User: An arginine on one of the target's strands sits among acidic neighbors, and a nanobody is modelled against it. The target is a DUF402 domain-containing protein from Streptosporangiaceae.

Target: MHKRFEAGETAVRRHVWQGKVWSAVPYRVIQDTDEYLVVAGWPGLRGLISTTWISAVANDGGGRDRAIRELASGEWELGWYAWRNTVVRSWYGIDSYFTVRQFFDADNRPLSWYVDFDLPKQRTHLGIDTLDLMLDLVAEPDLSQYRWKDEDEYRQARRLGLISDRDHRHIDAARTEVVAMIERREGPFAHDWTPLRHESWREPTLTDEFNIS

Starting nanobody: QVKLEESGGGLVQAGGSLRLSCAASERRLSLYDMAWFRQAPGAEREFVAVIDWLGGNTYYADSVKGRFTISRDNAKVTVYLQMNNLKREDTAVYFCAVLDNMKGNPKKLKPEYWGQGTQVTVSS

This is the structural model for those sequences.
């Protein structure tokens, strides 16, 4: 049994495959309800993720396809990384196959919407567990245009067994649901998630989380 | 049909500067990563610079680091390349490109759309 987090607490979002952690990111809690968890992050926030994924971002030649193969095989190592460039606010639908993020610049101007398609979230004593399924949708701040992103990686993840036929059917339904919400400006897209960084809040760290483990 | 229109090329003396622009014909292209490539006579087209759709992450070929700056204006759906301290070896046709994702090795990027190119000539 896991309590609801209070605003200003740290919640850790993990990506987990077959009991093994692929990534761990600490976020500042904005709001926690039975249906969703809203969190914020900003530049300088440090998390853990596969070292191969970190290297792919640095363009070392292995690419993200190797990182996805490592995820499927169950064999990877974690490394530290730092979030750069944007403030992010994320709406984690607990029972949803998607997560809705909004990115902001340093002056809190909205830059875009970003929808991750992921597994329903499992609540933990530290936060939530899920898994990014590689499919994304990106949209302009005014929701006037959107596009699908990384469908090739989604297909690779399917071929590698990361995404079951059952989860695929739920993702297909979620794609339709998300587009409908965007078009009607409903759900997580109806709310102006103005980045709320209380001036007393320090950036969240995994150090607090690791003192417990 | 998607159209990418480059401008700002021309003749410049070594050590000089040029600013290239690439305007995209469709609004939705503001949600894509964008890049510059170049092709010298008799050479293969080579990567120069790429910028992600949010404008926060950029990557450059080693040959242009510190001299070239890529930027974008999403309101105008336009990507720019500021080229400073130009050298004779920078002489090429410069192509704007649109990418689904700038992931992986920049030399293996596969653009979805290309511009027609703009000539840059650097004289001694």
């Amino acid at each position: 049994m896991h309590k609801r987090f209070e605003a200003g607490e740290t919640a850790v979002r993990r990506h987990v495959w077959q009991g093994k952690v692929w990534s761990a990111v600490p976020y500042r809690v904005i709001q926690d309800t039975d249906e969703y968890l809203v969190v914020a992050g900003w530049p300088g926030l440090r998390g853990l993720i596969s070292t191969t994924w970190i290297s792919a971002v640095a363009n070392d030649g292995g690419g993200r396809d190797r990182a996805i193969r490592e995820l499927a095989s169950g064999e990877w190592e974690l490394g530290w990384y730092a979030w750069r460039n944007t403030v992010v606010r994320s709406w984690y639908g607990i029972d949803s196959y998607f997560t809705v993020r909004q990115f902001f610049d340093a002056d809190n101007r909205p830059l875009s919407w970003y929808v991750d398609f992921d597994l329903p979230k499992q609540r933990t004593h530290l936060g939530i567990d899920t898994l990014d399924l590689m499919l994304d949708l990106v949209a302009e701040p005014d929701l006037s245009q959107y596009r699908w992103k990384d469908e090739d990686e989604y297909r690779q993840a399917r071929r590698l067994g990361l995404i079951s036929d059952r989860d695929h059917r739920h993702i297909d339904a979620a794609r339709t649901e998300v587009v409908a919400m965007i078009e009607r400006r409903e759900g997580p897209f109806a709310h102006d998630w103005t980045p709320l960084r209380h001036e007393s809040w320090r950036e969240p760290t995994l150090t607090d989380e690791f003192n417990i483990s | 049909q998607v159209k990418l229109e480059e401008s700002g090329g021309g003749l410049v003396q070594a050590g000089g500067s040029l600013r290239l622009s690439c305007a995209a014909s469709e609004r939705r292209l503001s949600l894509y990563d964008m890049a510059w490539f170049r092709q010298a006579p008799g050479a293969e087209r080579e990567f120069v610079a790429v910028i992600d759709w949010l404008g926060g992450n950029t990557y450059y070929a080693d040959s242009v680091k510190g001299r070239f700056t890529i930027s974008r204006d999403n309101a105008k759906v336009t990507v720019y390349l500021q080229m400073n301290n130009l050298k004779r070896e920078d002489t090429a046709v410069y192509f704007c490109a649109v990418l689904d994702n700038m992931k992986g090795n920049p030399k293996k990027l596969k653009p979805e759309y290309w511009g027609q190119g703009t000539q840059v000539t650097v004289s001694s």

With each chain numbered sequentially, not by an antibody scheme, how do they meet?

Expert: That arginine, the target's Arg147, touches the binder's Leu31 and Tyr32 in CDR1 and Asp100 in CDR3. CDR2 rests around the target's Ser112. All structures and binding changes here come from computer predictions, not measurements.

User: Would mutating the binder's Arg28 to Ala and Asp100 to Trp make it stronger or weaker?

Expert: Much weaker, by prediction, with no reliable pose. Arg28 only grazes the target's Gln145, whereas Asp100 holds the target's Arg147 by a salt bridge and a backbone hydrogen bond. Losing that charge is the likelier cause, though the mutations come together.

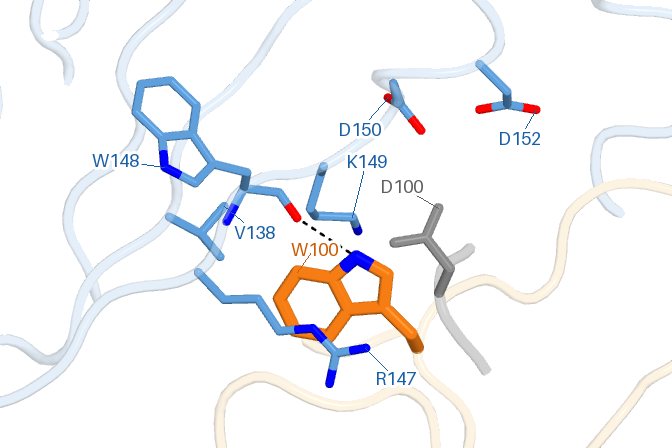
Asp100 to Trp near the target's Arg147 and Asp150, with the old side chain gray, the new one orange and target residues blue. Here and below, any dashes link polar atoms that lie close in one sampled model; some don't hold up in repeat predictions, and the text doesn't count them.

User: Verdict on Asn101 to Tyr?

Expert: Predicted to be severely detrimental. Asn101 in CDR3 hydrogen-bonds to the target's Asp150, and the variant has no dependable pose. The ring may be too large there.

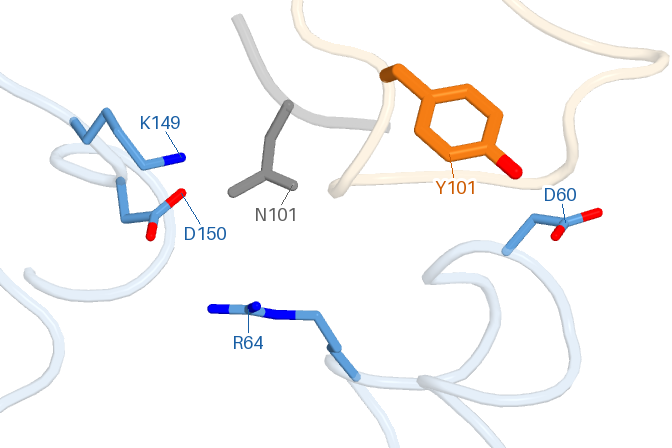
Asn101 to Tyr beside the target's Lys149 and Asp150.

User: Would Arg27 to Ala with Asp100 to Leu outcompete the starting design?

Expert: No, it is predicted to lose badly, without a settled pose. Two salt bridges go at once, Arg27 to the target's Glu140 and Asp100 to its Arg147, so the blame cannot be divided.

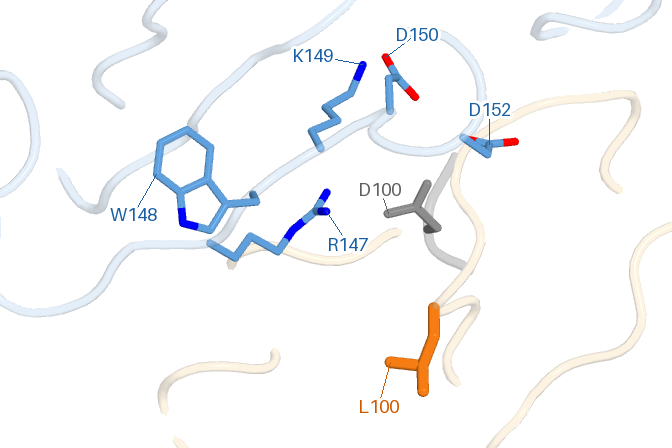
Asp100 to Leu near the target's Arg147 and Asp150.

User: Is Asn101 to Ser with Pro106 to Thr bad news?

Expert: No, predicted binding rises, and this becomes the working design. Ser101 trades asparagine's hydrogen bond for a light touch on the target's Lys149 and Asp150. Thr106 brushes the target's Asp60, where proline has no steady contact. These contacts do not explain the gain.

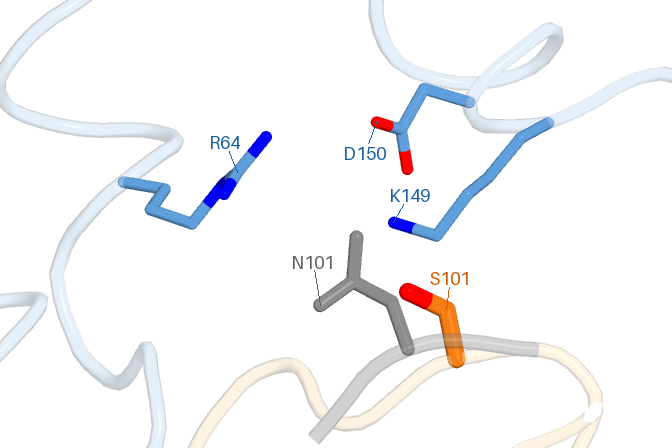
Asn101 to Ser beside the target's Lys149 and Asp150.

User: Is Arg28 to Ser expected to increase affinity?

Expert: No, a decrease is expected. Serine packs against the target's Gln145, which arginine only skims, but neighboring Arg27 stops packing on the target's Glu140. Arg28 may help indirectly, by shaping CDR1 or adding positive charge near an acidic surface.

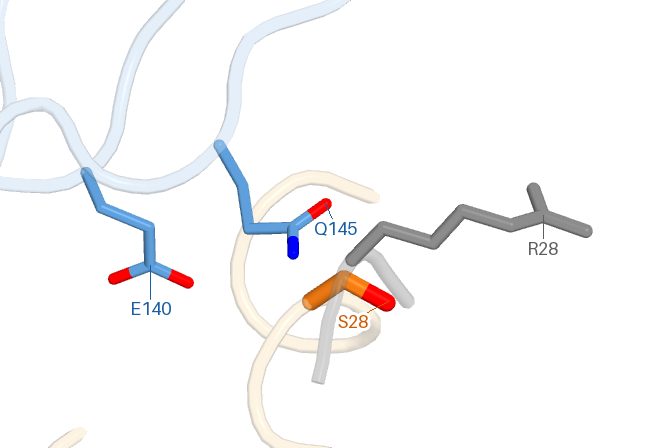
Arg28 to Ser near the target's Glu140 and Gln145.

User: Would Arg28 to Leu with Gly104 to Ala tighten or loosen the grip?

Expert: Loosen it greatly, the model predicts, and the pose changes. Leu28 now lies on the target's Val138, Ala139, Glu140 and Arg147, territory of the binder's Leu31 in the working design. Ala104 loses glycine's backbone hydrogen bond to the target's Asp60. Either mutation could drive the shift.

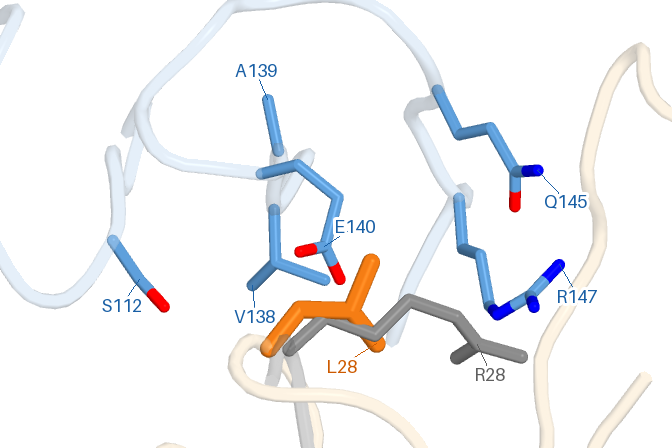
Arg28 to Leu near the target's Val138, Glu140 and Arg147, with the old binder laid onto the new pose.

User: Ser30 to Lys with Gly56 to Leu: stronger or weaker?

Expert: Predicted stronger, and both are carried forward. Lys30 replaces a hydrogen bond to the target's Glu140 with a salt bridge and packing. Leu56 in CDR2 rests on the target's Asn85, which glycine hardly reaches. The binder's Asp100 and Ser101 also gain hydrogen bonds to the target's Asp150. Charge pairing and better filling may both contribute.

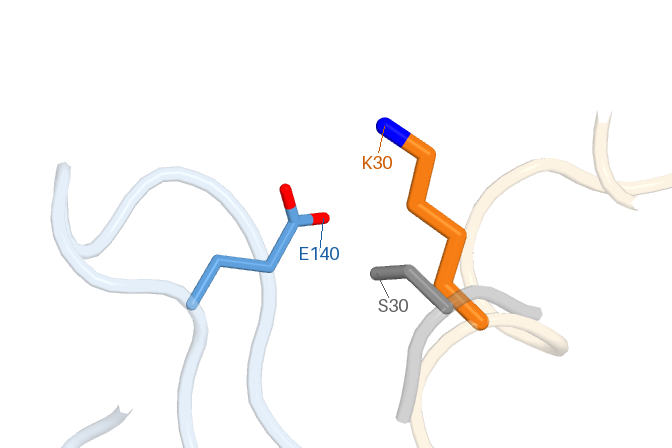
Ser30 to Lys beside the target's Glu140.

User: What is the verdict on Tyr32 to Glu with Trp53 to Tyr?

Expert: Strongly detrimental in the prediction. Glu32 adds a salt bridge to the target's Arg147, where tyrosine simply packs. Tyr53 gains a hydrogen bond to the target's Ser112 but gives up tryptophan's contact with its Tyr114. Meanwhile the binder's Leu31 and Asp100 lose hydrogen bonds to the target's Arg147 and Asp150, respectively, which may outweigh the additions.

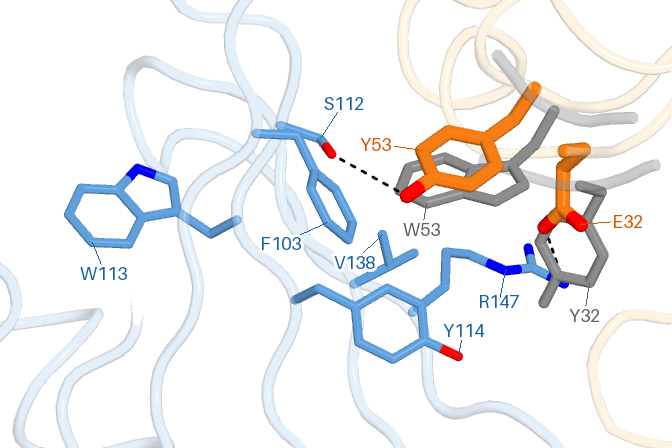
Trp53 to Tyr and Tyr32 to Glu near the target's Ser112, Tyr114 and Arg147.

User: Would Tyr32 to Ser with Ser101 to Tyr outcompete the working design?

Expert: No, it is expected to lose heavily, and no convincing pose emerges. It removes the ring lying against the target's Arg147 and the serine bonded to its Asp150. Tyrosine at 101 also fares poorly alone, so this says little about Ser32.

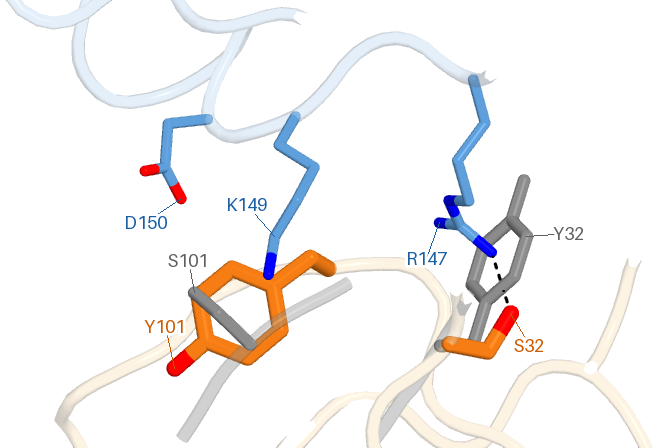
Ser101 to Tyr and Tyr32 to Ser near the target's Arg147 and Asp150.

User: Is Leu31 to Lys bad for binding?

Expert: Yes, predicted binding suffers greatly, leaving no reliable pose. Leu31 nestles among the target's Val138, Ala139, Glu140, Gln145, Tyr146 and Arg147, with a backbone hydrogen bond to the last. Lysine probably puts a charge where a hydrophobic side chain fits, next to a positive arginine.

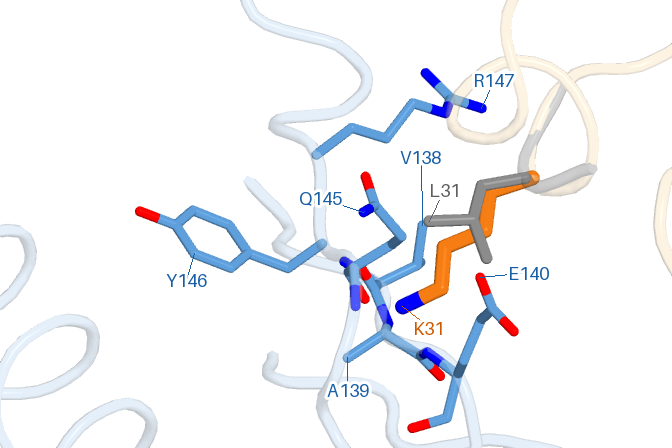
Leu31 to Lys near the target's Val138 and Arg147, with the variant laid onto the earlier pose.

User: Should Tyr32 to Arg with Tyr59 to Asp raise affinity?

Expert: No, a large decrease is expected, with the pose uncertain. The binder's Tyr59 in CDR2 packs on the target's Asn59 and hydrogen-bonds to the backbone of its Val57. Asp59 could be repelled by the target's Asp60, and Arg32 by its Arg147, but neither is tested alone.

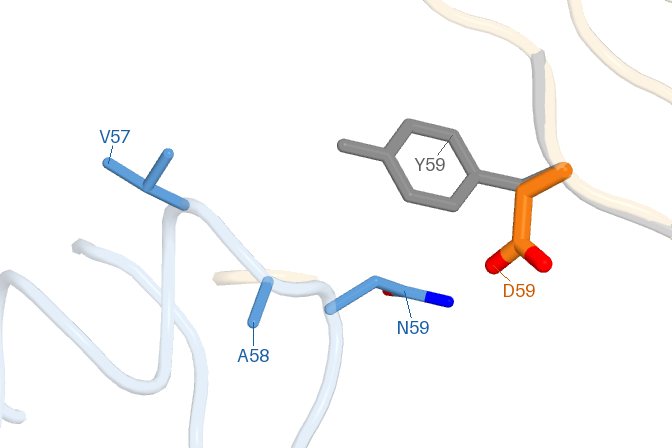
Tyr59 to Asp near the target's Val57 and Asn59, with the variant laid onto the earlier pose.

User: Does Leu54 to Tyr with Thr106 to Asn tighten or loosen the hold?

Expert: The prediction is far looser. Leu54 packs on the target's Leu111, while tyrosine also reaches its Phe103 and Ser112, perhaps crowding the binder's Trp53 off the target's Tyr114. Asn106 loses threonine's hydrogen bonds to the target's Asn59, and other CDR3 backbone bonds disappear too. Either change could be responsible.

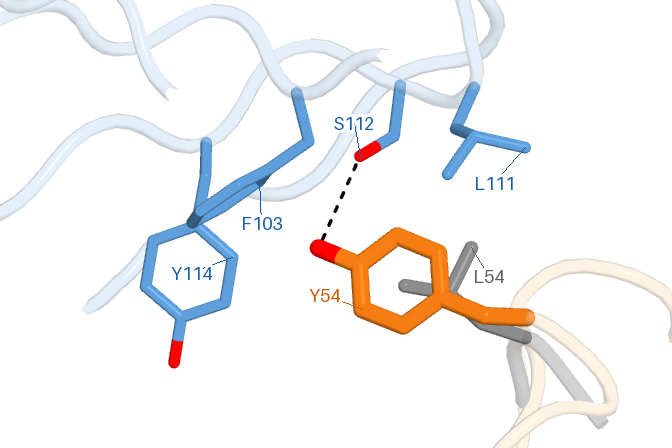
Leu54 to Tyr among the target's Phe103, Leu111 and Ser112.

User: With Asn105 to Asp, is the binder stronger or weaker?

Expert: Weaker, as modelled. Asn105 makes a backbone hydrogen bond to the target's Asn59, whereas aspartate merely brushes its Gly62. The binder's Gly104 gains backbone bonds, but Lys103 loses one to the target's Arg64. A negative charge near the target's Asp60 may rearrange this part of CDR3.

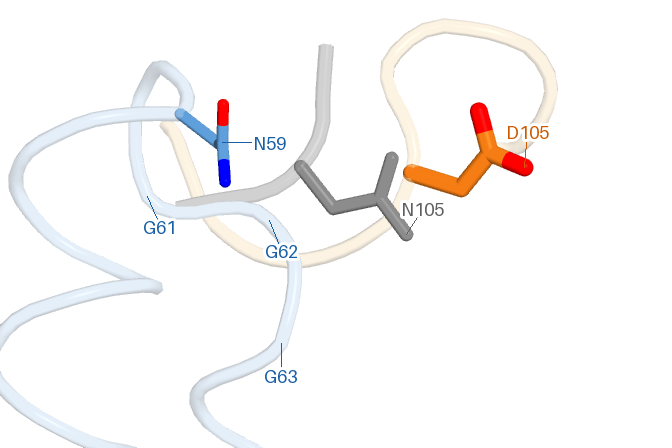
Asn105 to Asp near the target's Asn59 and Gly62.

User: And the verdict on Arg27 to Asn with Tyr59 to Ser?

Expert: Predicted neutral, so the working design stays. Asn27 gives up the salt bridge to the target's Glu140 and a hydrogen bond to its Ser144. Ser59 still packs on the target's Asn59 but loses the bond to its Val57. These contacts seem dispensable, perhaps partly because the binder's Lys30 also pairs with Glu140.

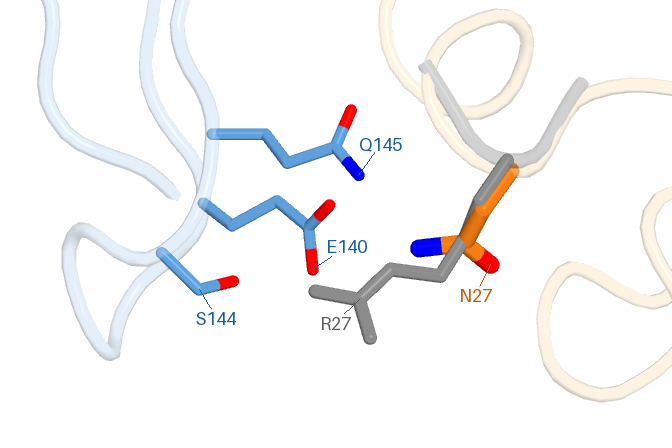
Arg27 to Asn near the target's Glu140 and Ser144.

User: Could Tyr59 to Arg with Asp100 to Leu outcompete the working design?

Expert: No, it is predicted to fall far behind. Arg59 gains a salt bridge to the target's Asp60, but Leu100 scarcely meets the target's Arg147 and loses the bond to its Asp150, as does the binder's Ser101. Every variant lacking Asp100 fares badly, suggesting it matters, although each carries a second mutation.

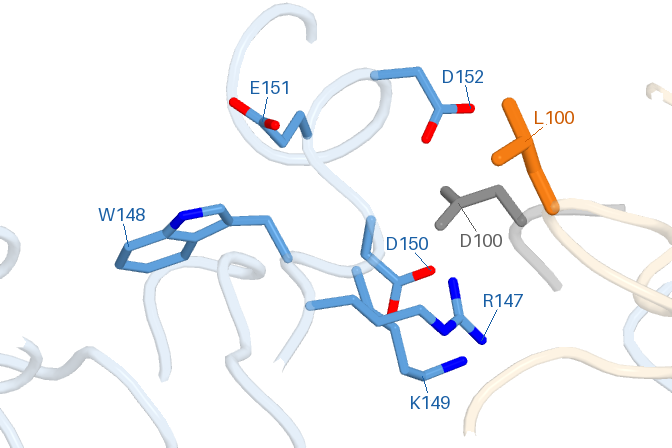
Asp100 to Leu near the target's Arg147, Lys149 and Asp150.

User: Is Leu31 to Ile bad news?

Expert: Yes, modelled binding drops. Isoleucine keeps the backbone bond to the target's Arg147 and most of leucine's packing, but loses the target's Gln145. Branching closer to the backbone probably fits less well, suggesting that shape matters alongside hydrophobicity.

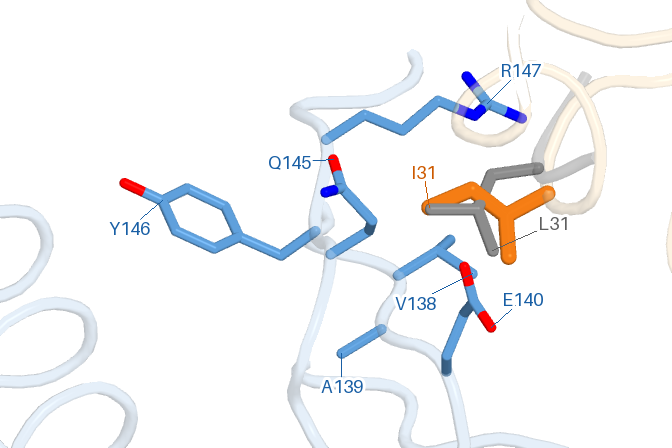
Leu31 to Ile among the target's Val138, Gln145 and Arg147.

User: Is Trp53 to Tyr alone expected to increase affinity?

Expert: Yes, an increase is expected, and it is kept. Tyrosine leaves the target's Tyr114 but still packs on its Ser112 and Val138, adding a hydrogen bond to Ser112. A smaller ring with a hydroxyl seems to suit this partly polar patch. That points to Tyr32 to Glu as the harmful half of the earlier pair, despite its salt bridge.

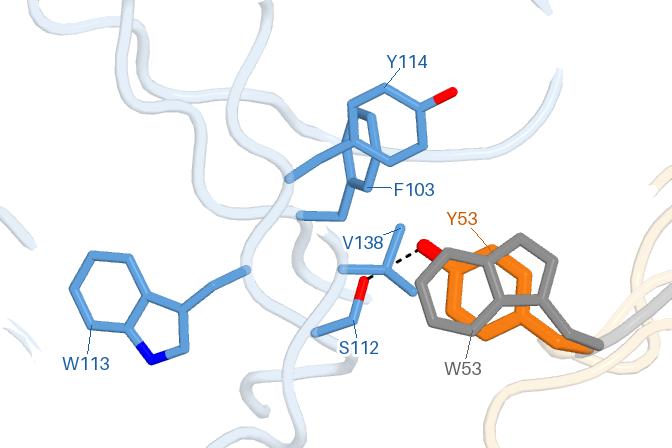
Trp53 to Tyr near the target's Ser112, Tyr114 and Val138.

User: Which design is best overall?

Expert: That last variant, predicted to bind far better than the start, with a confidently modelled interface. It carries Ser30 to Lys, Trp53 to Tyr, Gly56 to Leu, Asn101 to Ser and Pro106 to Thr.

Final nanobody: QVKLEESGGGLVQAGGSLRLSCAASERRLKLYDMAWFRQAPGAEREFVAVIDYLGLNTYYADSVKGRFTISRDNAKVTVYLQMNNLKREDTAVYFCAVLDSMKGNTKKLKPEYWGQGTQVTVSS

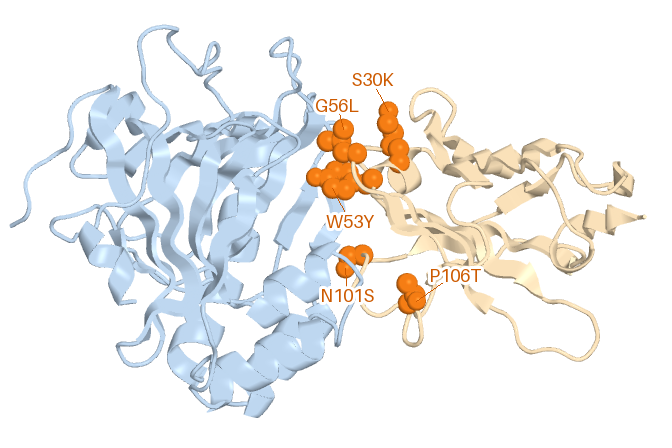
The whole final complex, target pale blue and binder pale orange, with side chains that differ from the start as orange spheres.

User: What does this target want from a binder?

Expert: The predictions favor surrounding the target's Arg147 with leucine at binder position 31, tyrosine at 32 and aspartate at 100. They favor tyrosine at 53 against the target's Ser112, and a small polar residue at 101 beside its Asp150. Lys30 by the target's Glu140 and Leu56 on its Asn85 are favored as a pair, as are Ser101 and Thr106. The binder's Lys103 pairs with the target's Asp150, Asp152 and Glu153, but is never varied.

Binder positions 27 and 59 appear more forgiving, while Arg28 seems worth keeping despite its faint contact. The predictions disfavor lysine or isoleucine at 31, glutamate at 32, hydrophobic replacements at 100, tyrosine at 101 and aspartate at 105. They also warn against buying a new salt bridge at the cost of the bonds around the target's Arg147 and Asp150.